Mutating a nanobody against a Micromonospora MmpS family protein

The target was an MmpS family transport accessory protein from Micromonospora.

Target sequence: MTVVYEVTGSGEADIAYFDAESDLIHVDSAKLPWRTTIRTNGASRVRLEADWVDMEYDGLLECTVTISGTGTPVVLKERSYGSIWCAPE

Starting nanobody, numbered sequentially along the chain: QVQLVESGGGLVQAGASLRLSCAASGSINEYFLARFGWYRQAPGKQRELVAAIKTGNGRTNYADSVKGRFTISRDRAKNMVYLQMNSLKPEDTAVYYCNFRGSNEEDRTDSWGQGTQVTVSS

Co-folded model of the target and the binder:
């Protein structure tokens, strides 16, 4: 199973996501657009969060989580002016 | 829900220091990009951000008017958030509010304390 985490926008954001072992990973001051790919056995947690480094900036953020490798791919996508998260629910 | 109670406000002379405290209780998720903040509101003015700290990575942000004079910090063990205010000026006079903004669905609505008055006389 493959999980692709993507954050898009103009600028720099703090990012948090779960890796293949369900450990929470922080990427501080990531330059957008940002992307990483997780290869997992399907038991790992899936969640992506992002927030602007400048806490007063309210530009548009978009997160995308793509889960594939077990039938039809699942795509989770959200947009927000400020902090944002994408997770299966 | 997160509950917030501020303390430490008072009347001081210009140039003095104060430390505000915010006791936090409830469901605080240390895993995520949640944040605590101090805001202030003077009479007739809009509420403004003074300082903020992210719970997950400790990143801080300050209003330009307080940089170098104010420091936000957190004691995770005690669930306390502090605002150390040095070199106070009359224009720092305001009601100061503690704020929490979570990163999960329920925490997207900010939690606010009741406020504590800070008055700086010239």

All structures, and all judgments of stronger, weaker or unchanged binding, were computed rather than measured.

1. The first candidate combined R35F and E105M. In CDR1, Arg35 had formed a salt bridge with target Asp51, touched target Met55 and hydrogen-bonded to its backbone, while Glu105 in CDR3 only grazed target Trp85. Predicted association was less favorable than for the starting sequence, which remained the working design. Phe35 kept only the nonpolar contact with Met55, and Met105 stayed peripheral, so losing arginine's polar interactions was the likelier cause.

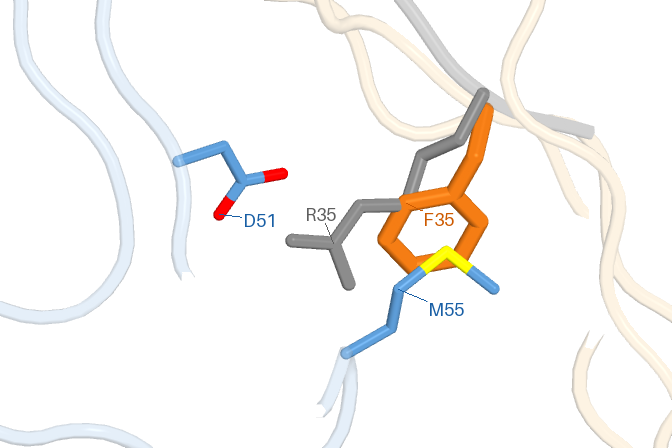
R35F near target Asp51 and Met55, with the old side chain gray, the new one orange and target residues blue. Here and below, any dashes link polar atoms that lie close in one sampled model; the description keeps to bonds found in a majority of the models.

2. Next came A52H and R59H in CDR2. Ala52 had brushed target Met55, while Arg59 lay against target Val53 and Met55 and paired with Asp14. The modelled complex seemed far more loosely bound, and both mutations were dropped. No reliable pose emerged. Histidine is shorter than arginine and mostly neutral, so the salt bridge may have failed, though crowding at position 52 was also possible.

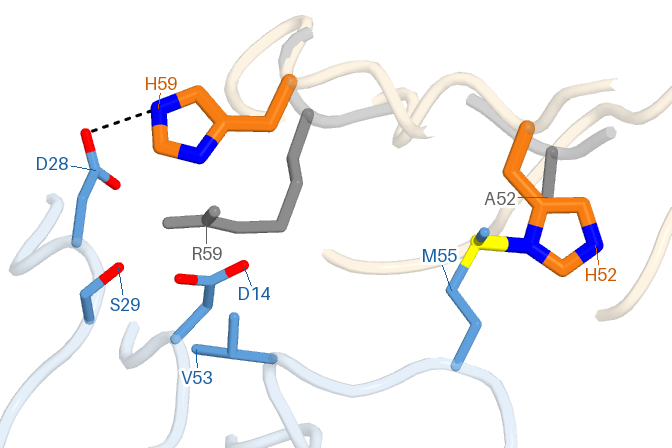
R59H and A52H with target Asp14, Asp28, Ser29, Val53 and Met55.

3. G56V replaced a CDR2 glycine that scarcely reached target His26. This candidate was predicted to bind more loosely than the working design and was set aside. Val56 rested against His26, but the pose shifted. Despite some new contacts, binder Leu33 and Arg35 lost their backbone-mediated hydrogen bonds to target Glu49 and Met55. A branched side chain probably could not fit here without displacing the binder.

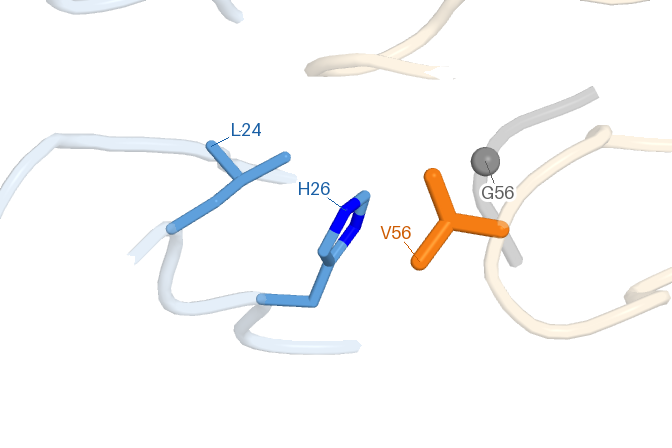
G56V beside target Leu24 and His26.

4. L33A was paired with K54P. Leu33 in CDR1 had nestled against target strand residues Asp14 to Ala16 and Glu49 to Asp51. Lys54 in CDR2 had bridged target Asp14 and Asp51, touched Met55 and hydrogen-bonded to the Trp52 backbone. The pair seemed to diminish predicted affinity greatly and was discarded. The pose was too uncertain to interpret, but lost packing, lost charge or proline's backbone constraint could each have contributed.

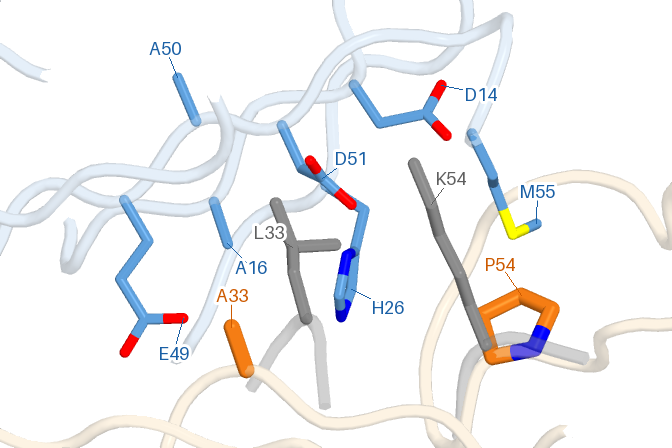
L33A and K54P laid onto the earlier pose, with target residues including Asp14, Glu49 and Asp51.

5. Y31F removed the hydroxyl from a CDR1 tyrosine that only skimmed target Leu24. Computed binding came out about equal to that of the working design, so Tyr31 stayed. Phe31 leaned against target Arg47 and Glu49, and binder Phe32 reached target Ala16. The hydroxyl appeared dispensable, and the added contacts brought no clear benefit.

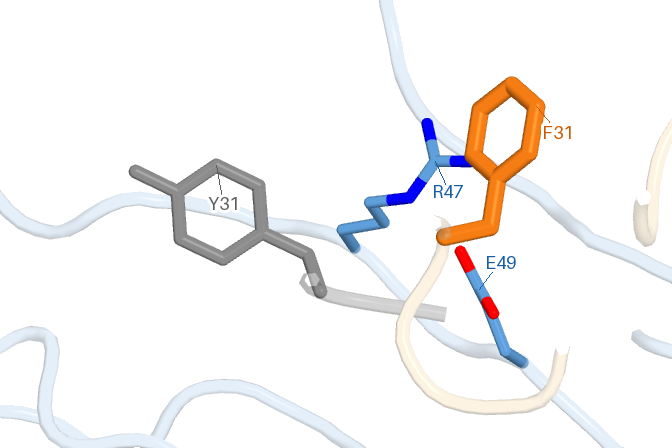
Y31F near target Arg47 and Glu49, with the old binder laid onto the new pose.

6. E105D shortened the CDR3 glutamate that had grazed target Trp85. The effect was to raise predicted affinity, and this candidate became the working design. Asp105 hydrogen-bonded through its backbone to target Ser80 and also bonded to the backbone of target Tyr81. Binder Asn104 gained a hydrogen bond to the Trp85 backbone. The same charge on a shorter side chain may have let CDR3 settle more closely against the target.

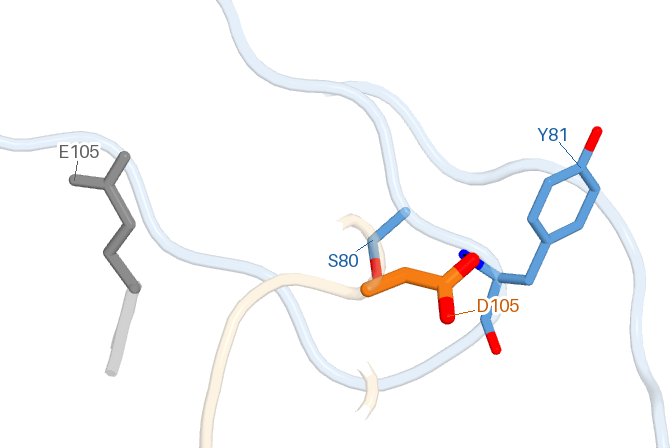
E105D near target Ser80 and Tyr81, with the old binder laid onto the new pose.

7. L33H changed the CDR1 leucine seated against target Asp14 to Ala16, Glu49 and Ala50. For this binder, predicted association was strongly disfavored relative to the working design, so Leu33 was kept. His33 retained those neighbors and added target Asp51 and Ser83, but binder Lys54 lost its salt bridge to Asp51. A rigid polar ring may have suited the site poorly and disturbed the adjacent charge pair.

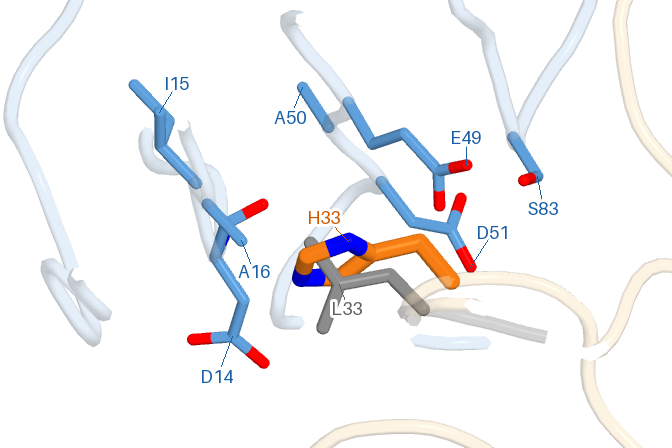
L33H among target Asp14 to Ala16, Glu49 to Asp51 and Ser83.

8. G56R came with N104D. Gly56 had sat at the edge of target His26, while Asn104 in CDR3 touched target Ile84 and Trp85 and bonded to the latter's backbone. The modelled complex seemed more loosely bound, and neither mutation was kept. Arg56 engaged His26 and formed a salt bridge with target Asp28, but binder Asn57 lost its bond to Asp28. Asp104 made only faint contact, and binder Asp105 released target Ser80. Loosening CDR3 plausibly outweighed the arginine's gains.

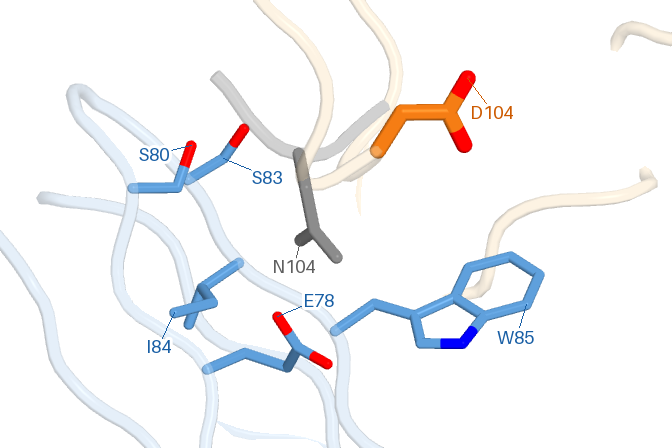
N104D with target Glu78, Ser80, Ser83, Ile84 and Trp85.

9. Y31L was combined with the reversion D105E. Tyr31 had lightly touched target Arg47, Glu49 and Trp85, while Asp105 bonded to target Ser80 and Tyr81. The prediction was for looser binding, leaving the working design unchanged. Leu31 remained marginal, and Glu105 still bonded to both partners through its backbone. These contacts explained little, although the result agreed with the preference for aspartate in candidate 6.

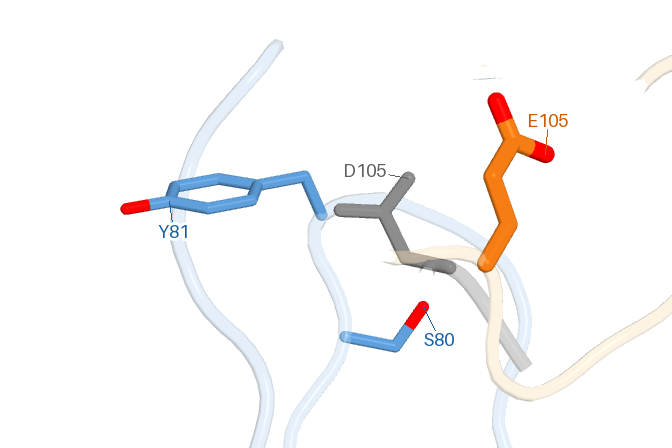
D105E beside target Ser80 and Tyr81.

10. R35F returned, this time with G56Y. Arg35 had held target Asp51 and Met55, and Gly56 had hardly met target His26. Together they seemed to cut predicted affinity sharply and were dropped. Phe35 touched only Met55, and Tyr56 lay against His26. Binder Asn57 and Asn104 lost hydrogen bonds to target Asp14 and Trp85, respectively. Both the missing charge and the added bulk at position 56 may have mattered.

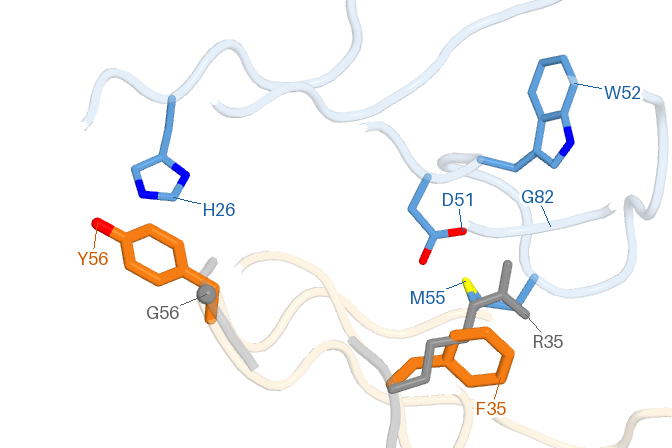
R35F and G56Y with target His26, Asp51, Trp52, Met55 and Gly82.

11. R35G alone removed the side chain that had paired with target Asp51 and bonded to the Met55 backbone. Computed binding came out far weaker than for the working design, so Arg35 stayed. Gly35 made no lasting contact, and binder Lys54 also lost its bridge to Asp51. New CDR3 hydrogen bonds did not compensate. This suggested that Arg35 both gripped the target and helped position neighboring binder residues.

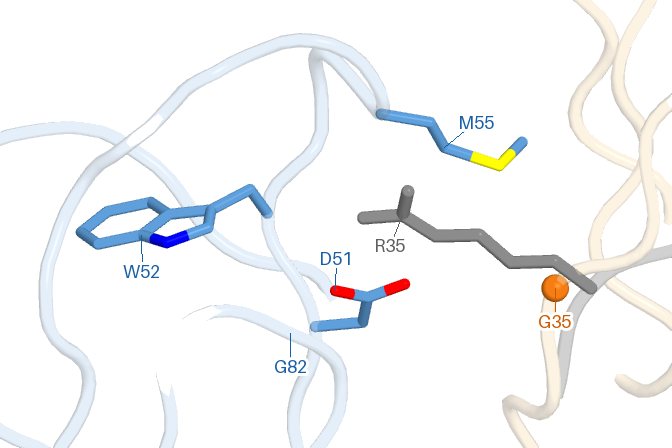
R35G near target Asp51, Trp52, Met55 and Gly82.

12. F32Y was tried with R108L. Phe32 in CDR1 had covered target Ala16, Phe18, Leu24, Arg47 and Glu49, whereas Arg108 in CDR3 just brushed target Tyr81. The combination lowered predicted affinity and was not carried forward. Tyr32 kept only the Leu24 contact and its backbone bond to Glu49, while Leu108 had no consistent partner. The hydroxyl may have fitted this partly hydrophobic patch poorly, but its effect was not isolated.

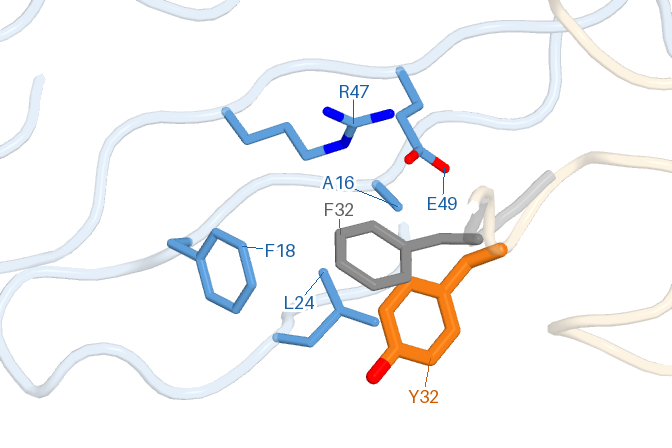
F32Y with target Ala16, Phe18, Leu24, Arg47 and Glu49.

13. N104M replaced the CDR3 asparagine lying against target Ile84 and Trp85. For the binder carrying it, modelled association was heavily disfavored, and the working design stood. Met104 had just a backbone hydrogen bond to Trp85. The pose also moved, breaking contacts that included the salt bridge from binder Arg35 to target Asp51. A longer, nonpolar side chain apparently could not seat the loop as the amide had.

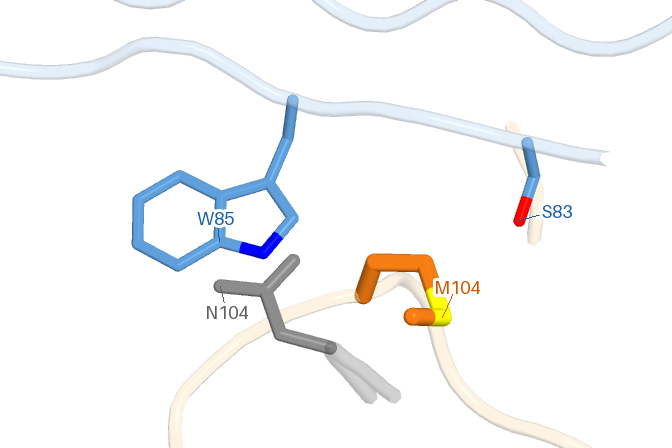
N104M near target Ser83 and Trp85, with the old binder laid onto the new pose.

14. N104T put threonine in place of the same asparagine, which had hydrogen-bonded to the backbone of target Trp85. The candidate was predicted to be a looser binder and was set aside. Thr104 only skimmed target Arg47 and Trp85, and binder Asp105 lost its bond to target Ser80. Being small and polar seemed insufficient, pointing to a need for asparagine's particular reach and hydrogen-bonding geometry.

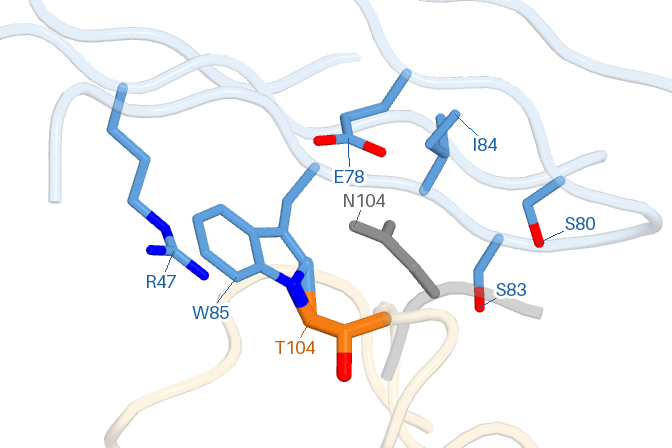
N104T with target residues including Arg47, Ser80, Ile84 and Trp85.

15. N57H was paired with R101W. Asn57 in CDR2 had hydrogen-bonded to target Asp14 and Asp28, while Arg101 in CDR3 scarcely reached target Tyr81. The pair seemed to enhance predicted affinity and joined the working design. His57 touched both aspartates and kept the bond to Asp28, and Trp101 lay across target Tyr81, Gly82 and Ser83. Binder Phe32 traded target Phe18, Arg47 and Glu49 packing for His26. The broad indole plausibly added useful surface, though neither mutation was tested alone.

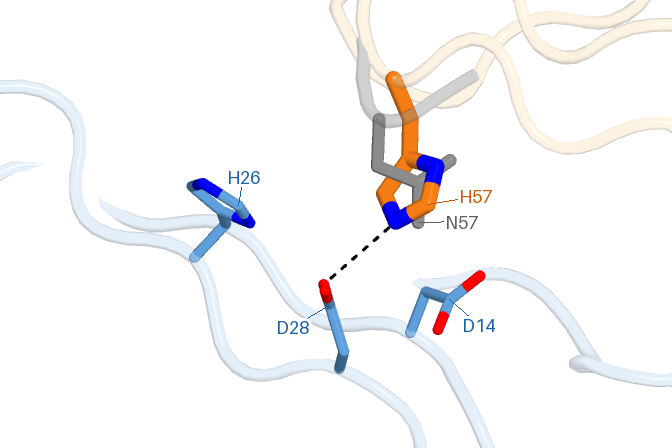
N57H beside target Asp14, His26 and Asp28.

16. L33I came with N61I. Leu33 had contacted target Asp14, Ile15, Glu49 and Ala50, while Asn61 in CDR2 touched target Met55 and bonded to its backbone. The modelled complex seemed much more loosely bound, and both mutations were discarded. With no dependable pose, the cause remained uncertain. Isoleucine branches closer to the backbone than leucine, and it cannot supply asparagine's side-chain hydrogen bonds.

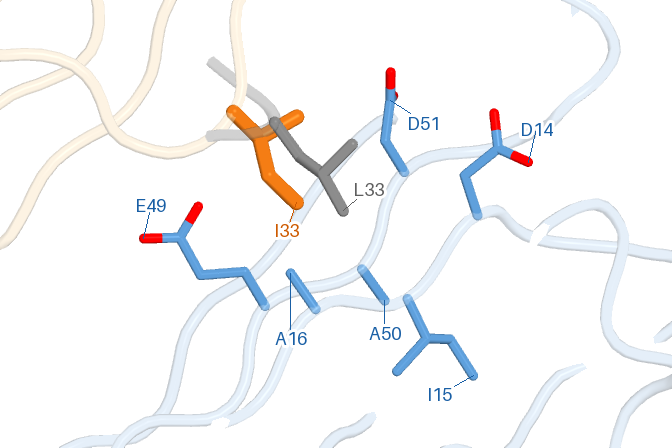
L33I among target Asp14 to Ala16 and Glu49 to Asp51.

The best design overall was candidate 15, carrying N57H, R101W and E105D. It was predicted to bind far better than the starting nanobody, and its interface was modelled with confidence.

Final sequence: QVQLVESGGGLVQAGASLRLSCAASGSINEYFLARFGWYRQAPGKQRELVAAIKTGHGRTNYADSVKGRFTISRDRAKNMVYLQMNSLKPEDTAVYYCNFWGSNDEDRTDSWGQGTQVTVSS

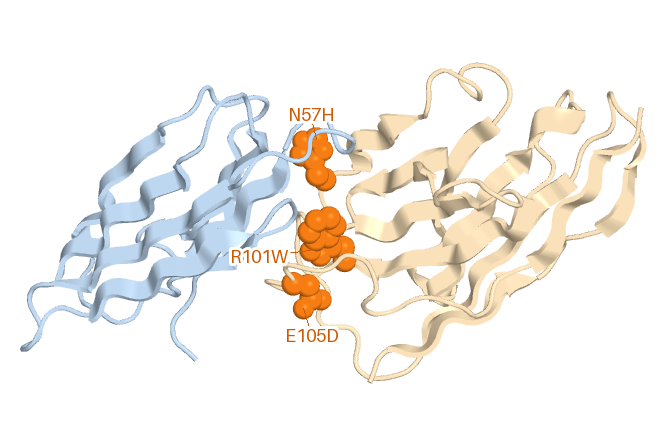
The final complex, with the target pale blue, the binder pale orange and the N57H, R101W and E105D side chains as orange spheres.

Overall, the predictions favored a binder that met the target's acidic Asp14 and Asp51 with long, positive side chains: Arg35, Lys54 and Arg59. The evidence was most direct for Arg35, since the others changed only in pairs. Against the target's strands, they favored nonpolar Phe32 and especially Leu33, while binder position 31 accepted either tyrosine or phenylalanine. Binder Ala52 and Asn61 lay against target Met55.

In CDR3, the preferred residues were Asn104, bonding to the backbone of target Trp85, and aspartate over glutamate at 105, although Asp105 was not among the final contacts. Trp101 over the target's Tyr81 loop was favored jointly with CDR2 His57 beside target Asp28.

The predictions argued against removing the positive charges facing the aspartates, reshaping Leu33, replacing Asn104 or adding bulk at Gly56. Extra local contact tended not to help when established salt bridges or hydrogen bonds were lost elsewhere.